The target was protein GrpE from Eubacteriales.

Target sequence: MSAKDLPEMNQPGDSMAADSGTESSPNREEVAQADGKPENGAGGSETAGGDPGESVDALKQALQQKENEIGELTDRLQRLAAEYDNFRKRTSREKEKLYSDSLCDVVSRFLPVVDNLERAVSAASETGDGKSLQEGINMIFRQMTDILEKMGVKPIEAVGKTFDPELHNAVMHVEDENYGAGEIVEEFQKGYIYKDQTVIRHSMVKVAN

Starting minibinder sequence: DEEERERREESREIVREMEELLETIREWMEILRERIRRGGGDNDDTPDRLAEIRDILREFYDFVEEMMAFL

Structure prediction before any mutation:
């Protein structure tokens, strides 16, 4: 997923460079008659009459300038690479969040249907052929639960646990000496959590005082 | 790169499991359809309850298809 987004972001820069229109190929050799450049090698005057130290110094200065230019271009390249890397990481993170938000949204709309399937298991046990039907529907429910878990969606534990407002929604309270204070006594609707971090739906529970 | 390939393979496996689930749901909907046709007249509401379960399975089937399309 993140890699599919990365290749797409790598492509845009190409279109801006194509506009330069630096076209004009020099296929014409008109410039090739550029005034006698052919004999430049023979006219190296500084080697013929100059001080060798001066010619070496001029070459050293040119080399130093080229080294400076290479350093500057390298710095620019490294800076651009760092900027691209930062952009790539930020974009990848944003795409992962968009995907996970979308997945949680789709799952949240699906959960009422899962609730109805769980109710259907109970309803099946009340029919004349209830045991075979109940087992079949329960198998479907378990297959779906397994699939959800592979997607990172797990049921939130409720009955017997201590109420936690980040995971559970207490819709009813009872005073019952058989339960600890703040203990969840009954689950009216299963909650689900994505990758142990994002609560898709809080459990609806009854809590003891 | 290798992480991306693993994620794609996991998604394909999940879709395959959803396809198997859809087939199982379809089989049970046919079983229910037949039992509803045979039922009735027994001083209870069994055919109505079976129809309710079938309708729940049909809704579940449709949403699994929607989930597969998202993946």

Nothing here rests on measurement: every structure and outcome is a prediction.

## Step 1

E4Y+R7V+W28S+E66D was predicted to be strongly deleterious. In the incumbent, Trp28 lay against target Leu133, Gly136 and Ile140, and Glu66 formed a salt bridge with target Arg109. Binder Arg7 only grazed target Glu96, and binder Glu4 had no steady partner. The variant could not be placed reliably, and no single change could be blamed.

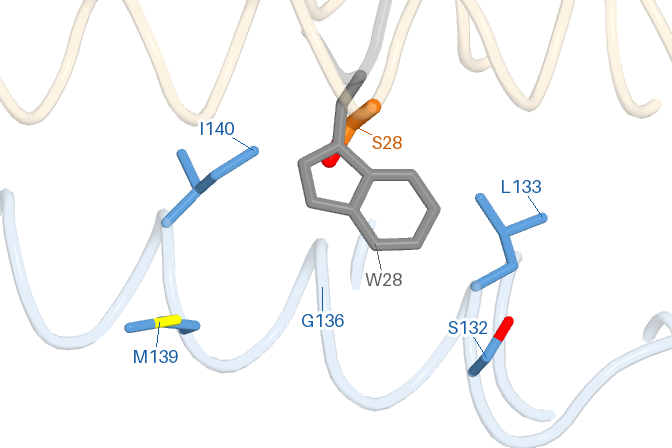
W28S near target Leu133, Gly136 and Ile140, with the old side chain gray, the new one orange and target residues blue. Here and below, any dashes link polar atoms that lie close in one sampled model; only those that persist from model to model count as bonds in the text.

## Step 2

I14D+I25E was predicted to weaken binding greatly. On the binder's first helix, Ile14 had packed against target Lys150 and Met151, and Ile25 against target Ile140. No trustworthy complex emerged, probably because carboxylates are costly to bury against nonpolar side chains.

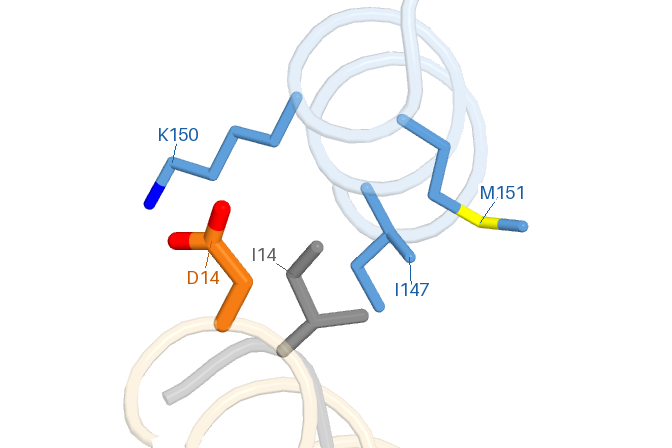
I14D, overlaid on the incumbent's pose, with target Ile147, Lys150 and Met151.

## Step 3

W28D+R35L was far inferior by the score. Binder Trp28 had covered target Leu133, Gly136 and Ile140, while binder Arg35 rested against target Asp129. The new binding mode was uncertain. A negative charge facing that nonpolar patch was a plausible cause, although it was not tested alone.

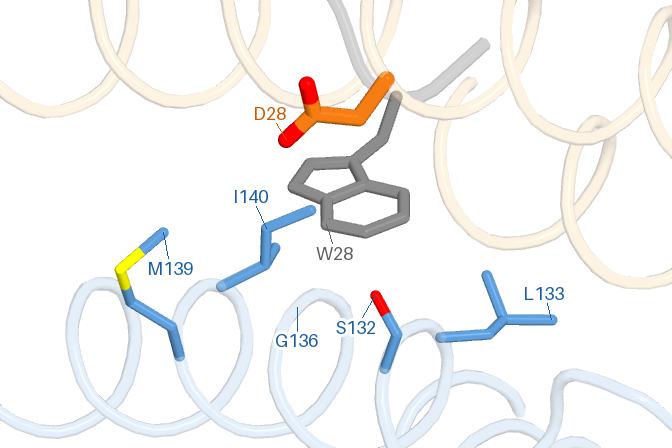
W28D, overlaid on the incumbent's pose, with target Leu133, Gly136 and Ile140.

## Step 4

I14F+F60M was predicted to be deleterious. Binder Phe14 retained the isoleucine's contacts with target Lys150 and Met151. On the binder's second helix, Met60 still reached target Val113, Leu117, Ile140 and Met144, but lost the phenylalanine's contact with target Phe110. Binder Leu57 picked up target Ile140. A flexible methionine may have filled this hydrophobic site less well than a ring, though I14F could also have contributed.

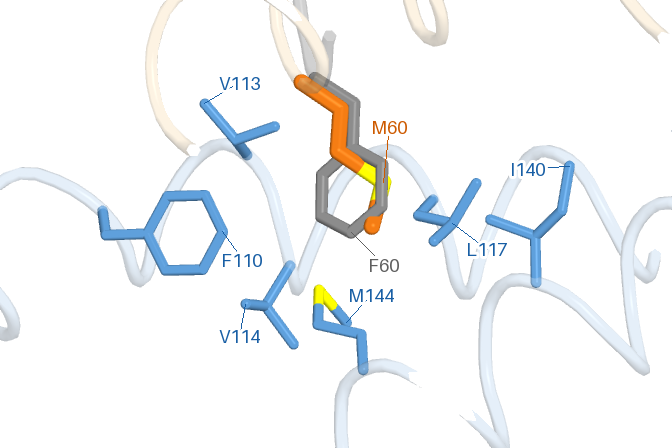
F60M among target Phe110, Val113, Leu117, Ile140 and Met144.

## Step 5

E4Q+R35E+V64I+M67K was predicted to weaken binding sharply. Binder Met67 had nestled among target Val106, Val107, Phe110 and Met151, with binder Val64 just brushing target Phe110 and Met144. Binder position 4 had no stable contact. The variant lacked a dependable pose, perhaps because Lys67 brought charge into a greasy site, or because Glu35 repelled target Asp129, the arginine's former neighbor.

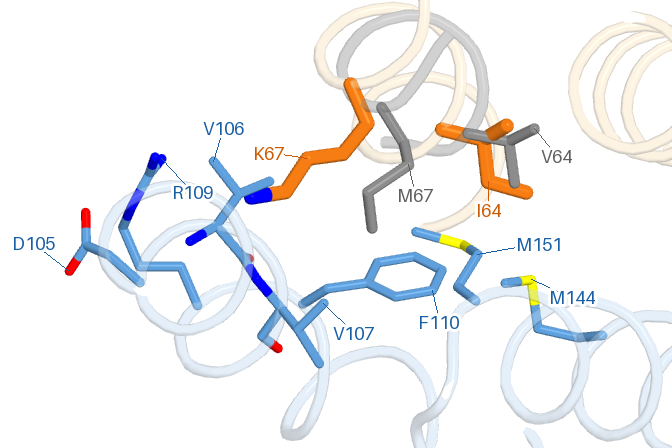
M67K+V64I, overlaid on the incumbent's pose, with target Val106, Val107, Phe110, Met144 and Met151.

## Step 6

By the score, L50I+L57K was much inferior. Binder Leu50 had only skimmed target Thr127 and Leu133, whereas binder Leu57 packed against target Ile137. The model found no convincing arrangement. L50I was chemically mild, so a charged lysine facing Ile137 seemed the likelier culprit.

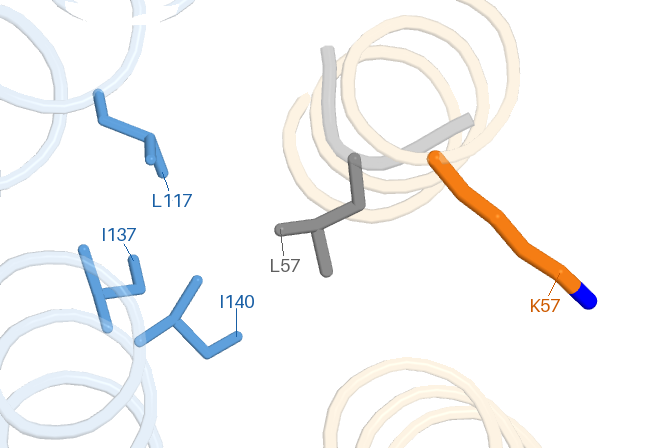
L57K with target Leu117, Ile137 and Ile140.

## Step 7

W28N+E59L was predicted to be roughly neutral, and the starting design remained the incumbent. Binder Asn28 kept target Gly136 and Ile140 but let go of Leu133, and binder Leu59 had less contact with target Val113 than the glutamate had.

Elsewhere, binder Thr24 gained packing against target Met139 and a hydrogen bond to target Gln143, while binder Arg35 hydrogen-bonded to the backbone of target Asp129. These gains may have offset the losses. Removing the tryptophan was therefore unlikely to explain steps 1 and 3 by itself.

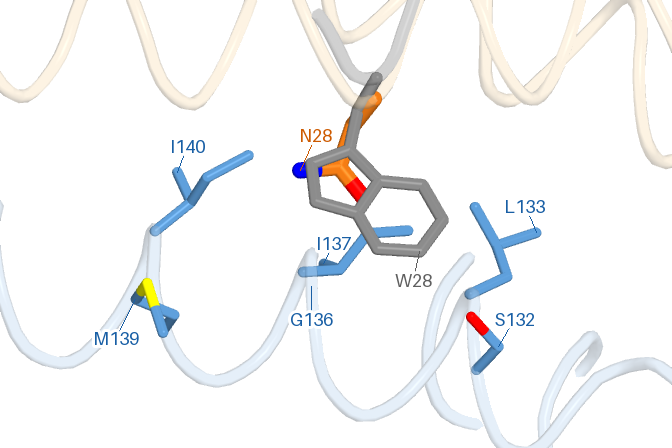
W28N with target Leu133, Gly136, Met139 and Ile140.

## Step 8

A large loss of binding was predicted for R7L+I25P. Binder Arg7 had made only glancing contact with target Glu96, while binder Ile25 sat against target Ile140. The variant had no reliable docking position. Proline lacks the backbone hydrogen that a helix needs, so it may have distorted the first helix along its contact face.

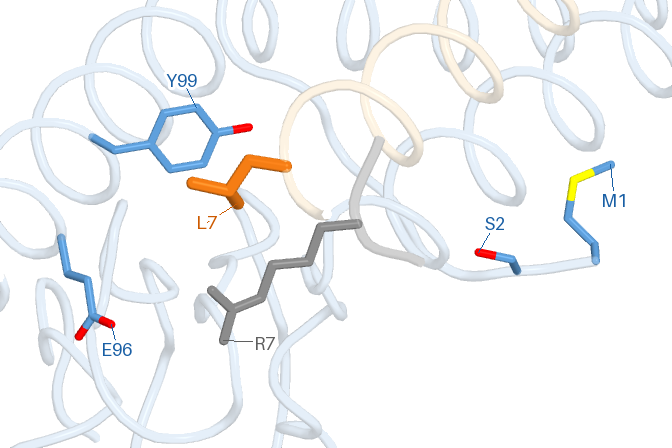
R7L with target Met1, Ser2, Glu96 and Tyr99.

## Step 9

R8E+I14N+E52W+V64Q was predicted to be highly deleterious. Binder Arg8 had no lasting partner, but the other changes removed Ile14 from target Lys150 and Met151, removed the Glu52 salt bridge to target Arg119, and put an amide near target Phe110 and Met144. The resulting pose was unresolved. As in step 2, a polar residue at binder position 14 was one possible cause.

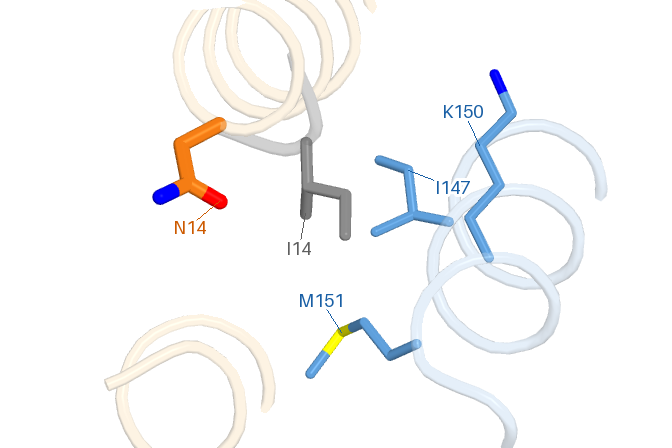
I14N, overlaid on the incumbent's pose, with target Ile147, Lys150 and Met151.

## Step 10

R7E+L32F+E52D+L57E proved far inferior by the score. Binder Leu32 and Leu57 had contacted target Leu133 and Ile137, respectively. Binder Glu52 had paired with target Arg119, and binder Arg7 was peripheral. No credible complex was obtained. Charge at position 57 was again suspect, though the bulkier Phe32 or shorter Asp52 might also have mattered.

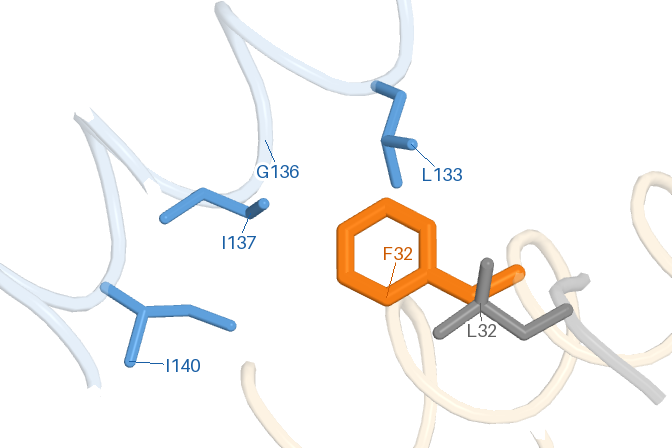
L32F with target Leu133, Gly136, Ile137 and Ile140.

## Step 11

E4N+L32K was predicted to weaken binding severely. The variant's placement was uncertain. Since binder Glu4 had no steady contact, the more likely cause was exchanging binder Leu32, a hydrophobic partner of target Leu133, for a charged residue.

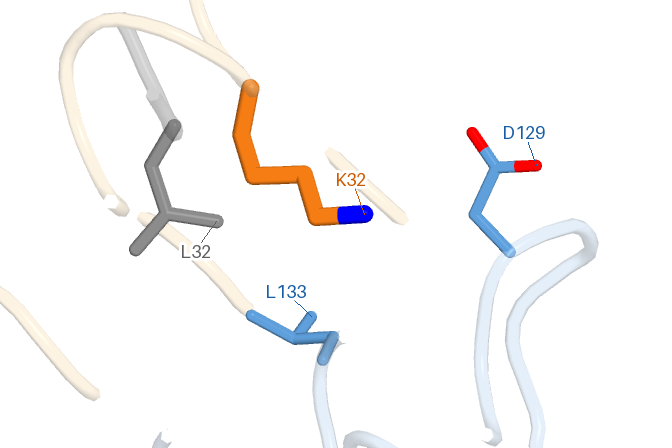
L32K, overlaid on the incumbent's pose, with target Asp129 and Leu133.

## Step 12

R35L+L57R+F60V+E66D was predicted to be very deleterious. Binder Arg35 and Glu66 had met target Asp129 and Arg109, respectively. Between those ends, the changes put another charge opposite target Ile137 and shrank binder Phe60, which had spanned target Phe110, Val113, Leu117, Ile140 and Met144. No well-defined pose remained, plausibly because the hydrophobic center was disrupted.

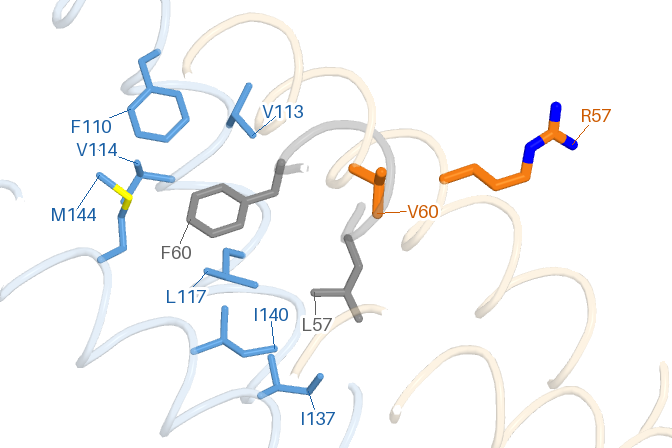
F60V+L57R, overlaid on the incumbent's pose, with target Phe110, Leu117, Ile137, Ile140 and Met144.

## Step 13

E17D+R35L was predicted to strengthen binding, and the variant became the incumbent. Binder Asp17 kept the contact with target Ile147 and the salt bridge to target Lys150, though it no longer packed against that lysine. Binder Glu13 gained a salt bridge to Lys150 too. Binder Leu35 only grazed target Asp129, and binder Phe63 lost target Arg109.

Better charge pairing around Lys150 may have helped, but neither change was isolated. The presence of R35L here suggested that its companions had caused the losses in steps 3 and 12.

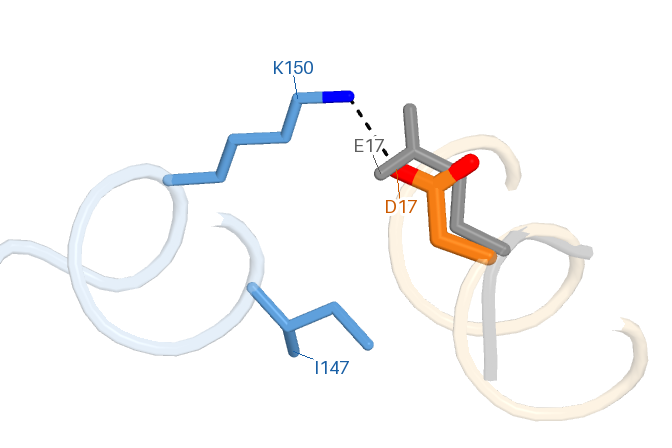
E17D with target Ile147 and Lys150.

## Step 14

T24N+I56Y+M67L+F70L was superior by the score and was carried forward on top of E17D+R35L. Binder Asn24 traded the threonine's packing against target Ile140 for a hydrogen bond to target Gln143. Binder Tyr56 kept target Asn116 and Ala120 and added Leu117. Binder Leu67 contacted target Val106 in place of Phe110, Met144 and Met151, while binder Leu70 retained target Tyr99, Ser102 and Leu103 but lost Val106.

Elsewhere, binder Trp28 reached target Ser132, binder Leu35 settled against target Asp129, and binder Asp45 hydrogen-bonded to the backbone of target Ser125. Binder Ile53 lost target Ala123, Ala124 and Ile137. The new hydrogen bonds and the tyrosine's wider reach may have outweighed the lost packing, but the credit belonged to the set.

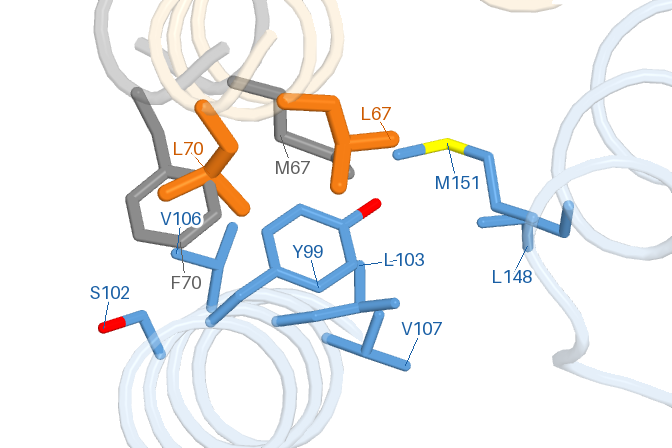
M67L+F70L with target Tyr99, Ser102, Leu103, Val106 and Met151.

## Step 15

M18V+E20K+Y56F+E66N was predicted to be strongly deleterious, leaving the incumbent in place. Binder Val18 kept target Ile147 but lost Met151, and binder Lys20, like the glutamate, scarcely reached target Gln143. Binder Phe56 held target Ala120 but lost Asn116 and Leu117. Binder Asn66 gave up both the salt bridge to target Arg109 and packing against Val106 and Phe110.

The new contacts of binder Trp28, Leu35 and Asp45 from step 14 also disappeared. Binder Ile53 and Leu70 regained target Ala124 and Val106, respectively, apparently too little to compensate for such widespread losses.

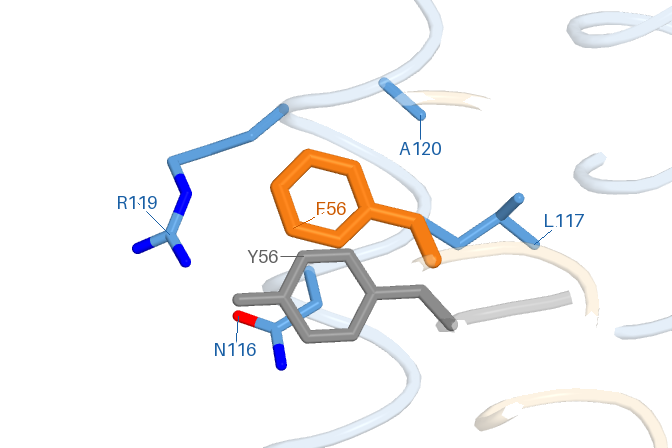
Y56F with target Asn116, Leu117, Arg119 and Ala120.

## The final design

The best design came from step 14 and carried E17D+T24N+R35L+I56Y+M67L+F70L. It was far superior to the start by the score, with a confidently predicted interface.

Final sequence: DEEERERREESREIVRDMEELLENIREWMEILRELIRRGGGDNDDTPDRLAEIRDYLREFYDFVEELMALL

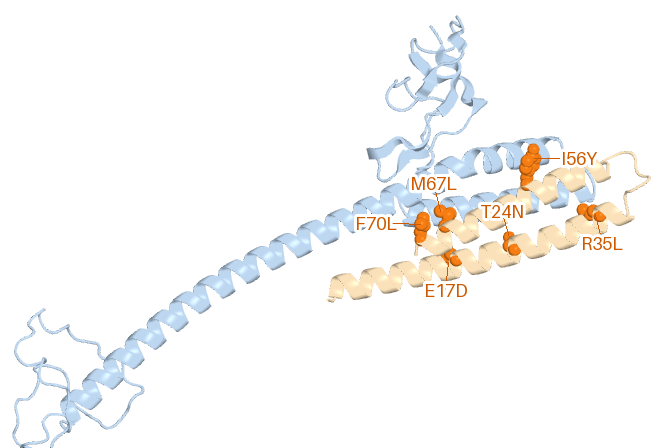
The whole final complex, with the target pale blue, the binder pale orange and side chains that differ from the start as orange spheres.

## What the target wants

The predictions favored two binder helices presenting a largely hydrophobic face. On the first, Ile14, Met18, Leu21, Ile25 and Leu32 covered the target from Met151 through Ile147, Met144 and Ile140 to Leu133. On the second, Leu57 met target Ile137, aromatic Phe60 met target Val114, Leu117, Ile140 and Met144, and Phe63 met target Val106, Val107 and Phe110. Tyrosine at binder position 56 and leucines at 67 and 70 were favored as part of a set. Binder position 28 accepted tryptophan or, alongside E59L, asparagine.

Polar residues suited specific partners: acids at binder positions 17 and 66 for target Lys150 and Arg109, Asn24 for target Gln143, Asp45 for the target Ser125 backbone, and Arg38 for target Asp129.

The predictions argued against charge at binder positions 14, 25, 28, 32, 57 and 67, proline within the first helix, and replacing Phe60 or shortening Glu66. Every step combined changes, so these preferences remained inferences.